A phenylalanine on a loop of SufU, a bacterial zinc-dependent sulfurtransferase, marks the site addressed by this 85-residue helical minibinder. All structures and changes in binding described here come from computation, not experiment.

Target sequence: MSGDELRDLYQDVIIDHGKRPRNFRKLEDATHTAEGFNPLCGDQLRIYIKLAGGVIEDIGFQGVGCAISQASASLMTLAVKGKKPEEALALFARVHTLLTEGPNARVVPAELGKLAVLSGVWEFPVRVKCATLAWHTLRSALEGSDAQVSTE

Starting binder: SLSPLEQLQQLKDKTLNYIFKVDNGDPEATPEYQDKTEKALIKEYKRLKKMVKDDEDKEVQSLLRRVRFIMFINFKNKKLLFKDQ

Computed backbone of the complex, before any changes:
Amino acid sequence: MSGDELRDLYQDVIIDHGKRPRNFRKLEDATHTAEGFNPLCGDQLRIYIKLAGGVIEDIGFQGVGCAISQASASLMTLAVKGKKPEEALALFARVHTLLTEGPNARVVPAELGKLAVLSGVWEFPVRVKCATLAWHTLRSALEGSDAQVSTE
Amino acid sequence: SLSPLEQLQQLKDKTLNYIFKVDNGDPEATPEYQDKTEKALIKEYKRLKKMVKDDEDKEVQSLLRRVRFIMFINFKNKKLLFKDQ
Repeated sequence: MSGDELRDLYQDVIIDHGKRPRNFRKLEDATHTAEGFNPLCGDQLRIYIKLAGGVIEDIGFQGVGCAISQASASLMTLAVKGKKPEEALALFARVHTLLTEGPNARVVPAELGKLAVLSGVWEFPVRVKCATLAWHTLRSALEGSDAQVSTE
Repeated sequence: SLSPLEQLQQLKDKTLNYIFKVDNGDPEATPEYQDKTEKALIKEYKRLKKMVKDDEDKEVQSLLRRVRFIMFINFKNKKLLFKDQ
């Protein structure tokens, strides 16, 4: 697959998840919740987690915001479902490195799976904060905080 | 006259100039300016999309998709990109 074809695929995945976010729902039986806010863009997310048996048994989100914050949240929910909290936070660290270090990031693409598509925002620094919002909110929820999280 | 590829490149450049103006906090980029500008750019995108609907040139189609992506992740009016107008 050429570099242009891979870029086009990544763009299509982001568009799909922004238009049709997965797990876009409240969990009535959530055990952990948090809210995240990006004041630069006005993005607002709420994340609902059912932590049971030591794993993220179910996860959902609701919110409003730019396309990339929605796509990132959608991809995140799929990636962390079934994982232990420490595994989800380790994944966040790798995604954060991908997003903030850009093309120089030293992450193994195979370890990111479908999350590698988030590199599609590298050209737009303002969108990087949008892409990280869901992950910061995930960490806050897993740590038992109900406080709002801001990317400022 | 400009080719479809050249028109798409011009649209991409206009779109990026708009995005950087907004991101840099230009006083001209009021909410009203943003709404009007995004709608005009999307209208031009849709005109070009229709013009090149059956164009088999991979470079044209890739650039069309690239412009759509740039608009989708940066625009407040992103939903207009997919309305069957």

The binder's first and third helices meet at that residue, target Phe124. The third also lies along the target helix bearing Asp12 and Ile15. Each round alters the running best, initially the starting binder, and only improvements are carried forward.

## Round 1: Lys78

What happens on changing binder Lys78 to Leu, in the fourth helix?

The variant is far inferior by the score. Leucine still rests against target Ala67 but cannot make lysine's hydrogen bond to the backbone of target Gly65, a possible cause. Binder Phe72 also trades target Lys19 for Ile14.

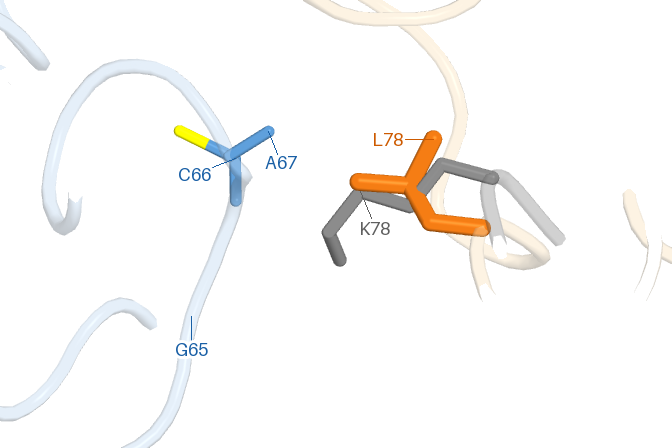
Lys78 to Leu, with the old side chain gray, the new one orange, and target Gly65, Cys66 and Ala67 blue. Dashes in these pictures mark polar contacts in a single prediction; the discussion ignores those that don't recur across predictions.

## Round 2: Ile19

How does Ile19 to Phe fare in the binder's first helix?

By the score, it is much inferior. Isoleucine only grazes target Phe124, and with phenylalanine the binder has no reliable placement. The larger ring may not fit there.

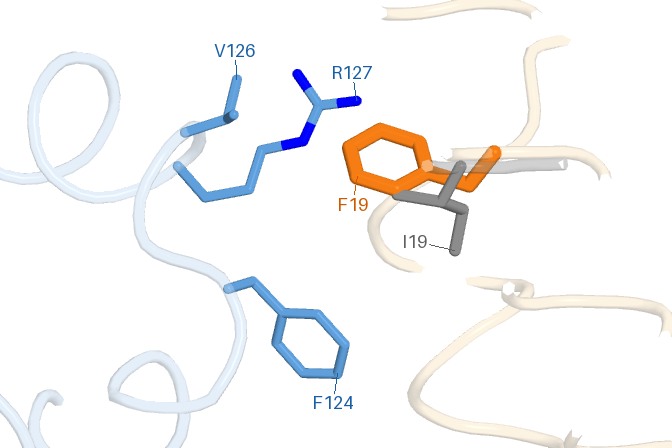
Ile19 to Phe, with target Phe124, Val126 and Arg127.

## Round 3: Phe69

What follows from Phe69 to Arg, in the binder's third helix?

This design is greatly inferior by the score. The original ring nestles among target Gln11, Ile14, Ile15 and Gly120, whereas arginine leaves the complex uncertain. This largely nonpolar pocket probably accommodates a charge poorly.

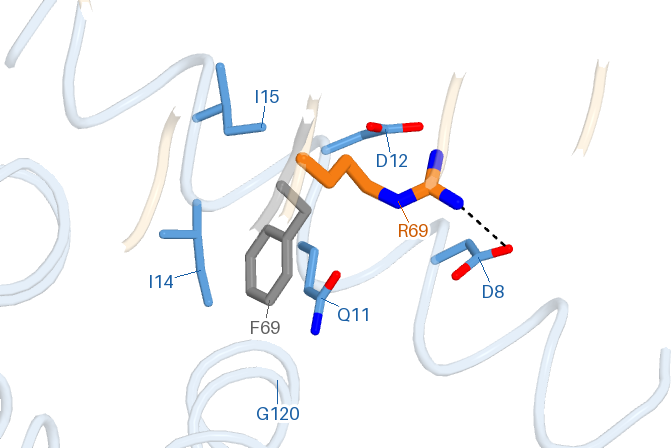
Phe69 to Arg, with target Gln11, Ile14, Ile15 and Gly120.

## Round 4: Asn74 and Phe82

What if the binder takes both Asn74 to Arg and Phe82 to Met?

The pair is far inferior by the score. Asn74, in the third helix, lies against target Phe124 and Arg127, while Phe82, in the fourth, covers target Ile15 and Lys19. The variant has no dependable bound position. Repulsion from target Arg127 is plausible, but neither substitution is isolated.

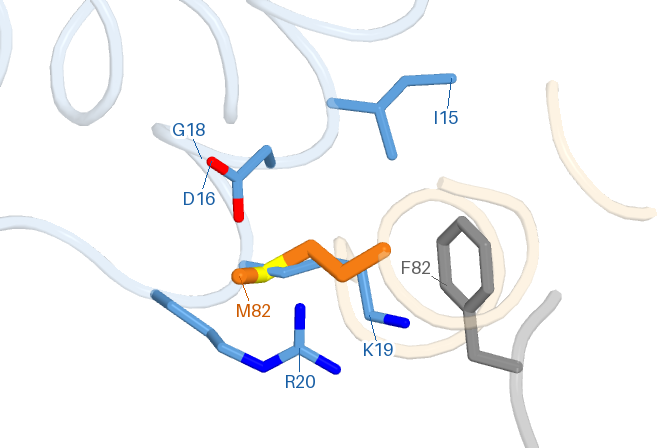
Phe82 to Met, laid onto the earlier design's pose, with target Ile15 and Lys19.

## Round 5: Asn74

How does binder Asn74 to Tyr compare with the running best?

It is inferior by a wide margin in the score. Asparagine fits beside target Phe124 and Arg127, but tyrosine yields no trustworthy arrangement, suggesting that space there is limited.

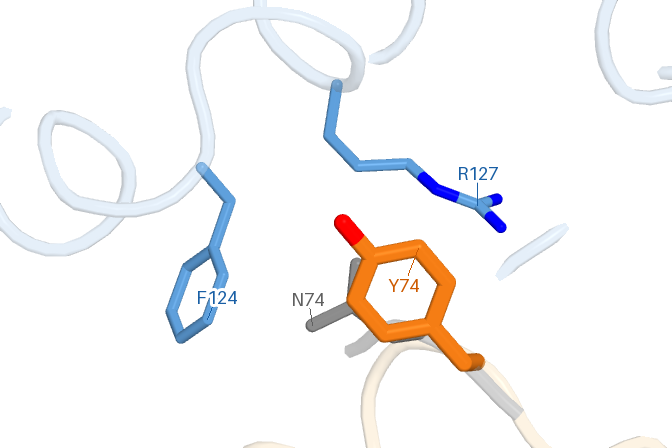
Asn74 to Tyr, with target Phe124 and Arg127.

## Round 6: Ile73

What does Ile73 to Met do in the binder's third helix?

The score rates it far inferior. Isoleucine presses on target Phe124, and with methionine the docking becomes uncertain. Both are hydrophobic, so isoleucine's compact, branched shape may be what matters.

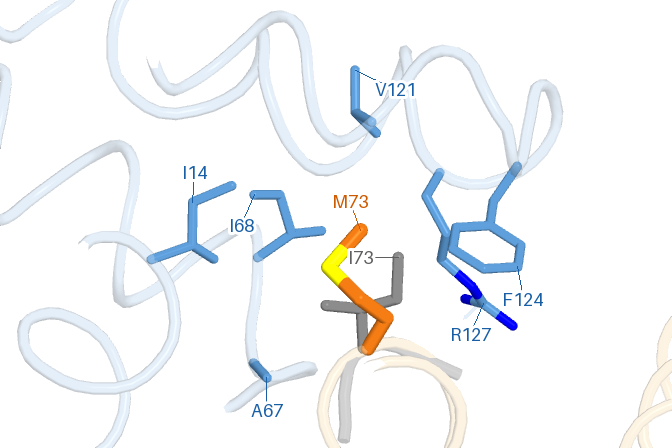
Ile73 to Met, with target Ile68, Val121 and Phe124.

## Round 7: Leu16 and Asn74

What comes of pairing Leu16 to Val with Asn74 to Asp in the binder?

Together they are much inferior by the score. Leu16, in the first helix, and Asn74 both touch target Phe124, but the variant cannot be placed with confidence. Valine may fall short of the ring, or aspartate's charge may be costly beside it. Either could be responsible.

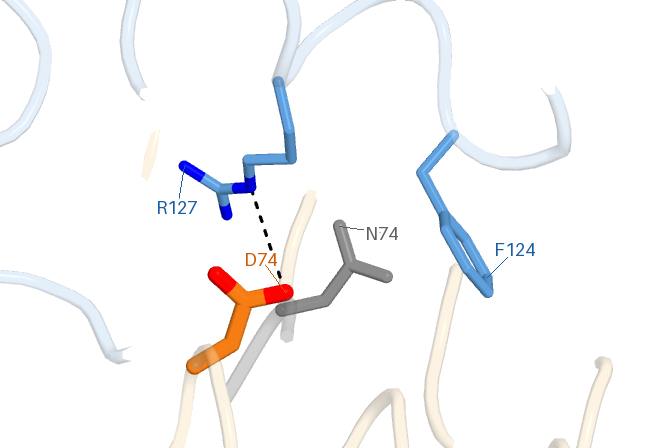
Asn74 to Asp, with target Phe124 and Arg127.

## Round 8: Arg66 and Arg68

How do Arg66 to Lys and Arg68 to Ser fare together in the binder's third helix?

By the score, the result is greatly inferior. Arg66 forms a salt bridge with target Glu123, despite the like charge of target Arg7 nearby, and Arg68 pairs with target Asp12. The variant's contacts are unresolved. Lysine keeps its position charged while serine cannot form a salt bridge, but their effects are not separated.

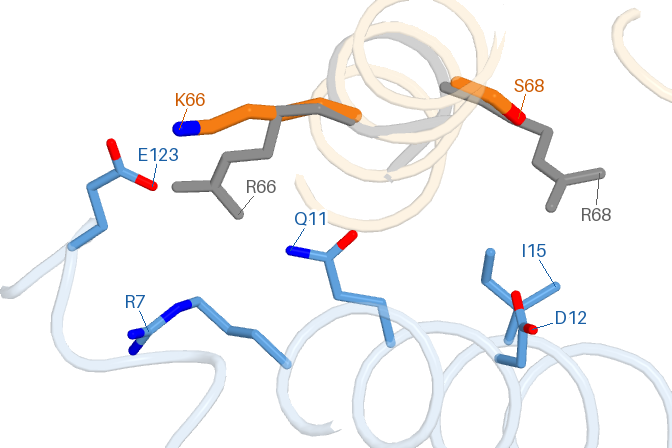
Arg66 to Lys and Arg68 to Ser, with target Arg7, Asp12 and Glu123.

## Round 9: Asp23

What is the effect of Asp23 to Ala, in the binder's first helix?

Alanine is far inferior by the score. Aspartate leans on target Val126, whereas alanine makes no lasting contact, probably because it is too short. Binder Ile73 newly touches target Ile68, apparently without compensating.

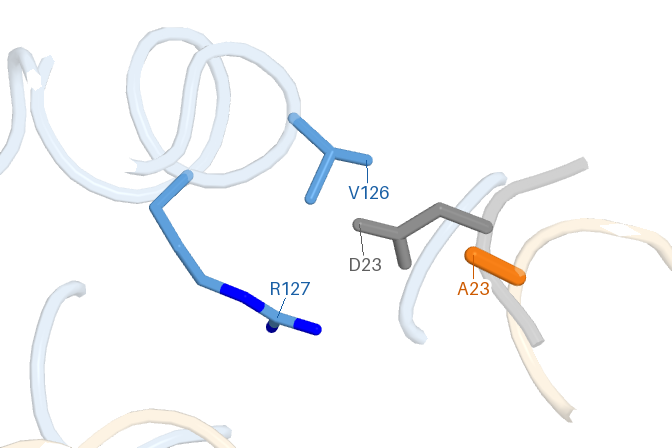
Asp23 to Ala, with target Val126 and Arg127.

## Round 10: Ser62

Where does Ser62 to Lys, in the binder's third helix, leave the design?

It is inferior by the score. Serine only brushes target Arg7 and Asp8. Lysine gains a salt bridge with target Asp4, and binder Ile73 reaches target Ile68, so the contacts do not explain the decline.

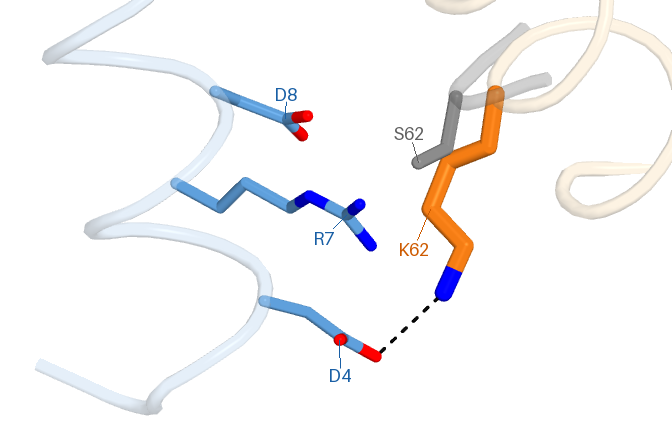
Ser62 to Lys, with target Asp4, Arg7 and Asp8.

## Round 11: Asn74

What results from binder Asn74 to Phe?

The design is much inferior by the score. Asparagine's fit against target Phe124 and Arg127 gives way to an uncertain complex. Taken with the tyrosine, arginine and aspartate variants, this suggests a preference for a small, neutral side chain, though only the aromatics are tested alone.

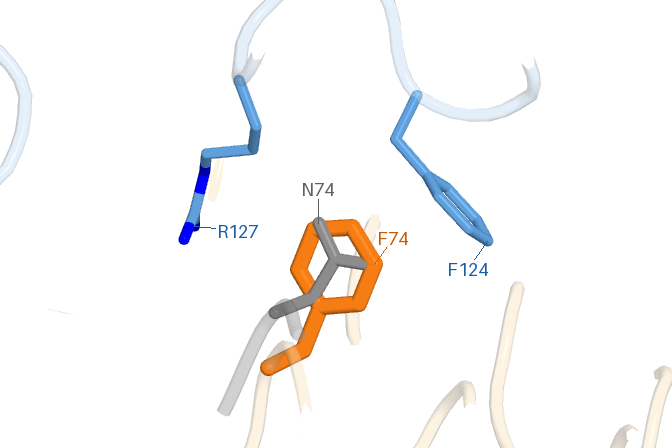
Asn74 to Phe, with target Phe124 and Arg127.

## Round 12: Phe69

How does the binder respond to Phe69 to Lys?

The score marks lysine as far inferior. The binder adopts a different orientation, with Lys69 against target Met1 and Leu9, away from the ring's pocket at target Ile14 and Ile15. As with arginine, losing that nonpolar fit is the likely cause.

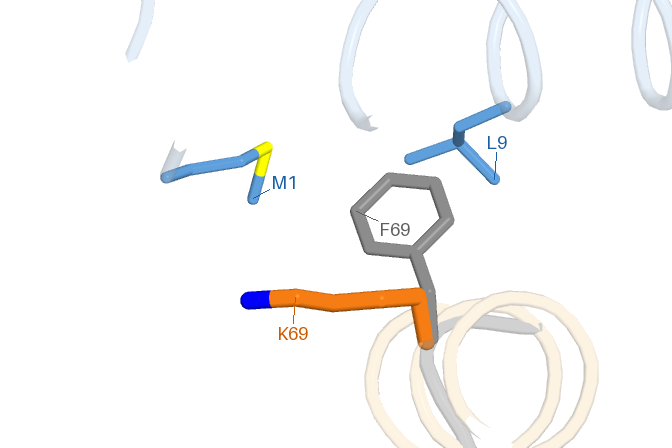
Phe69 to Lys, with the old binder laid onto the new pose and target Met1 and Leu9 drawn.

## Round 13: Lys79

What happens with Lys79 to Glu, in the binder's fourth helix?

The variant is superior by the score and becomes the running best. Neither residue steadily touches the target, so contacts offer no explanation. Reversing a charge might ease repulsion within this lysine-rich part of the binder.

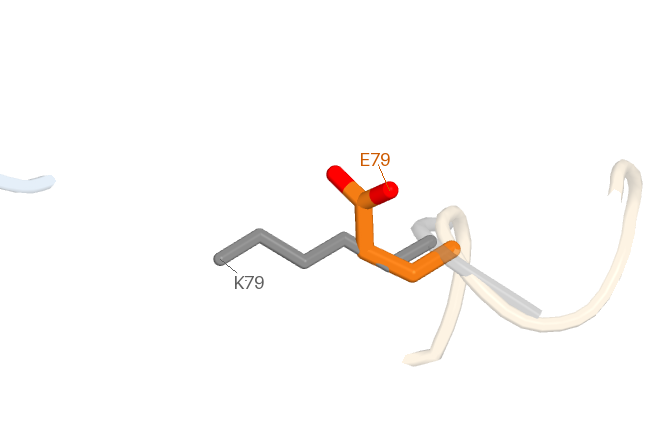
Lys79 to Glu, with no target residue close enough to draw.

## Round 14: Tyr33

What does Tyr33 to Phe do in the binder's second helix?

It is about level by the score with the running best, so tyrosine stays. Neither ring holds a target contact. Binder Arg66 gains a hydrogen bond to target Gln11, without evident benefit.

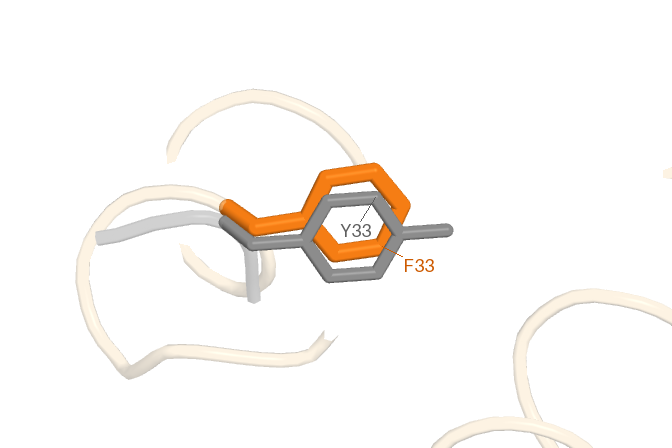
Tyr33 to Phe, with no target residue near enough to show.

## Round 15: Phe69

How does binder Phe69 to Gln turn out?

Glutamine is greatly inferior by the score. Without the ring against target Gln11, Ile14, Ile15 and Gly120, no convincing complex emerges. Since glutamine is neutral, charge alone cannot explain the results here: all three replacements probably lack the necessary hydrophobic bulk.

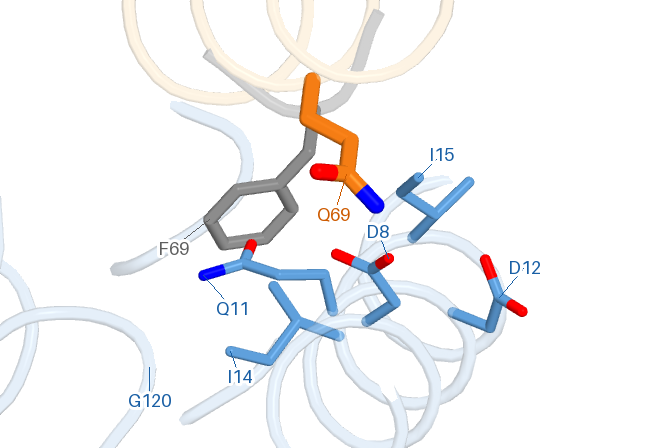
Phe69 to Gln, with target Gln11, Ile14, Ile15 and Gly120.

## Round 16: Asn17 and Lys49

What follows from Asn17 to Ala and Lys49 to Arg, in the binder's first and second helices respectively?

By the score the pair is superior, and both join the running best. Neither position steadily contacts the target, before or after. Alanine favors helices more than asparagine does and may steady the fold, but neither substitution can be credited alone.

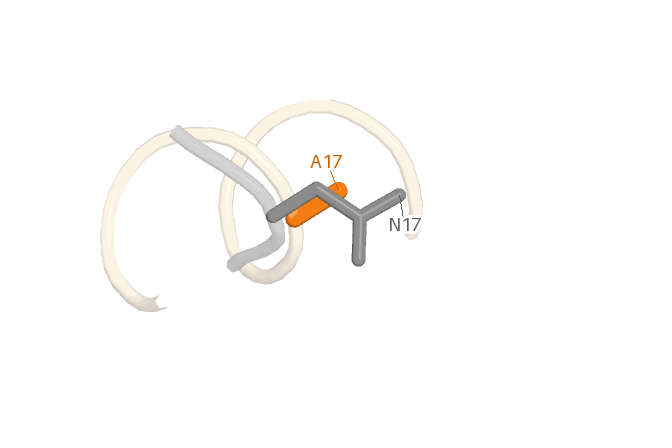
Asn17 to Ala, with no target residue within drawing range.

## The resulting design

The overall best carries Asn17 to Ala, Lys49 to Arg and Lys79 to Glu, and is far superior to the start by the score.

Final binder: SLSPLEQLQQLKDKTLAYIFKVDNGDPEATPEYQDKTEKALIKEYKRLRKMVKDDEDKEVQSLLRRVRFIMFINFKNKELLFKDQ

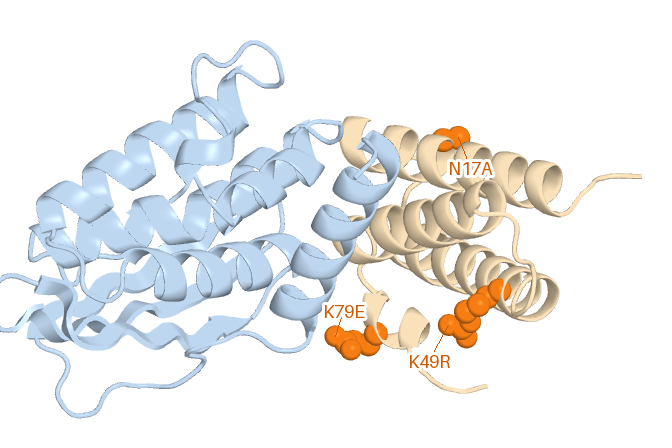
The final complex, with the target pale blue, the binder pale orange and the side chains that differ from the start as orange spheres.

Its confidently predicted interface largely preserves the original. Binder Ile19 now rests on target Phe124, binder Ser62 hydrogen-bonds to target Arg7, binder Arg65 adds a salt bridge to target Asp8, and binder Ile73 reaches target Ile68. Binder Lys78 still touches target Ala67 but lacks its hydrogen bond to Gly65, so that bond may not fully explain round 1.

## What this target wants

The predictions favor a hydrophobic center on the binder: an aromatic Phe69 against target Ile14 and Ile15, Phe72 and Phe82 over target Ile15 and Lys19, and branched aliphatic residues at binder positions 16, 19, 70 and 73 around target Phe124. Beside this center, binder arginines 65, 66 and 68 meet the target's acidic Asp8, Asp12 and Glu123, although their individual contributions are untested. The predictions also favor keeping binder Asp23, Ser62, Asn74 and Lys78.

In the binder, they disfavor polar or charged residues at 69, aromatic rings at 19 or 74, and even the seemingly mild methionine at 73. Predicted gains come from leaving the contact residues in place and adjusting positions that make no steady contact with the target.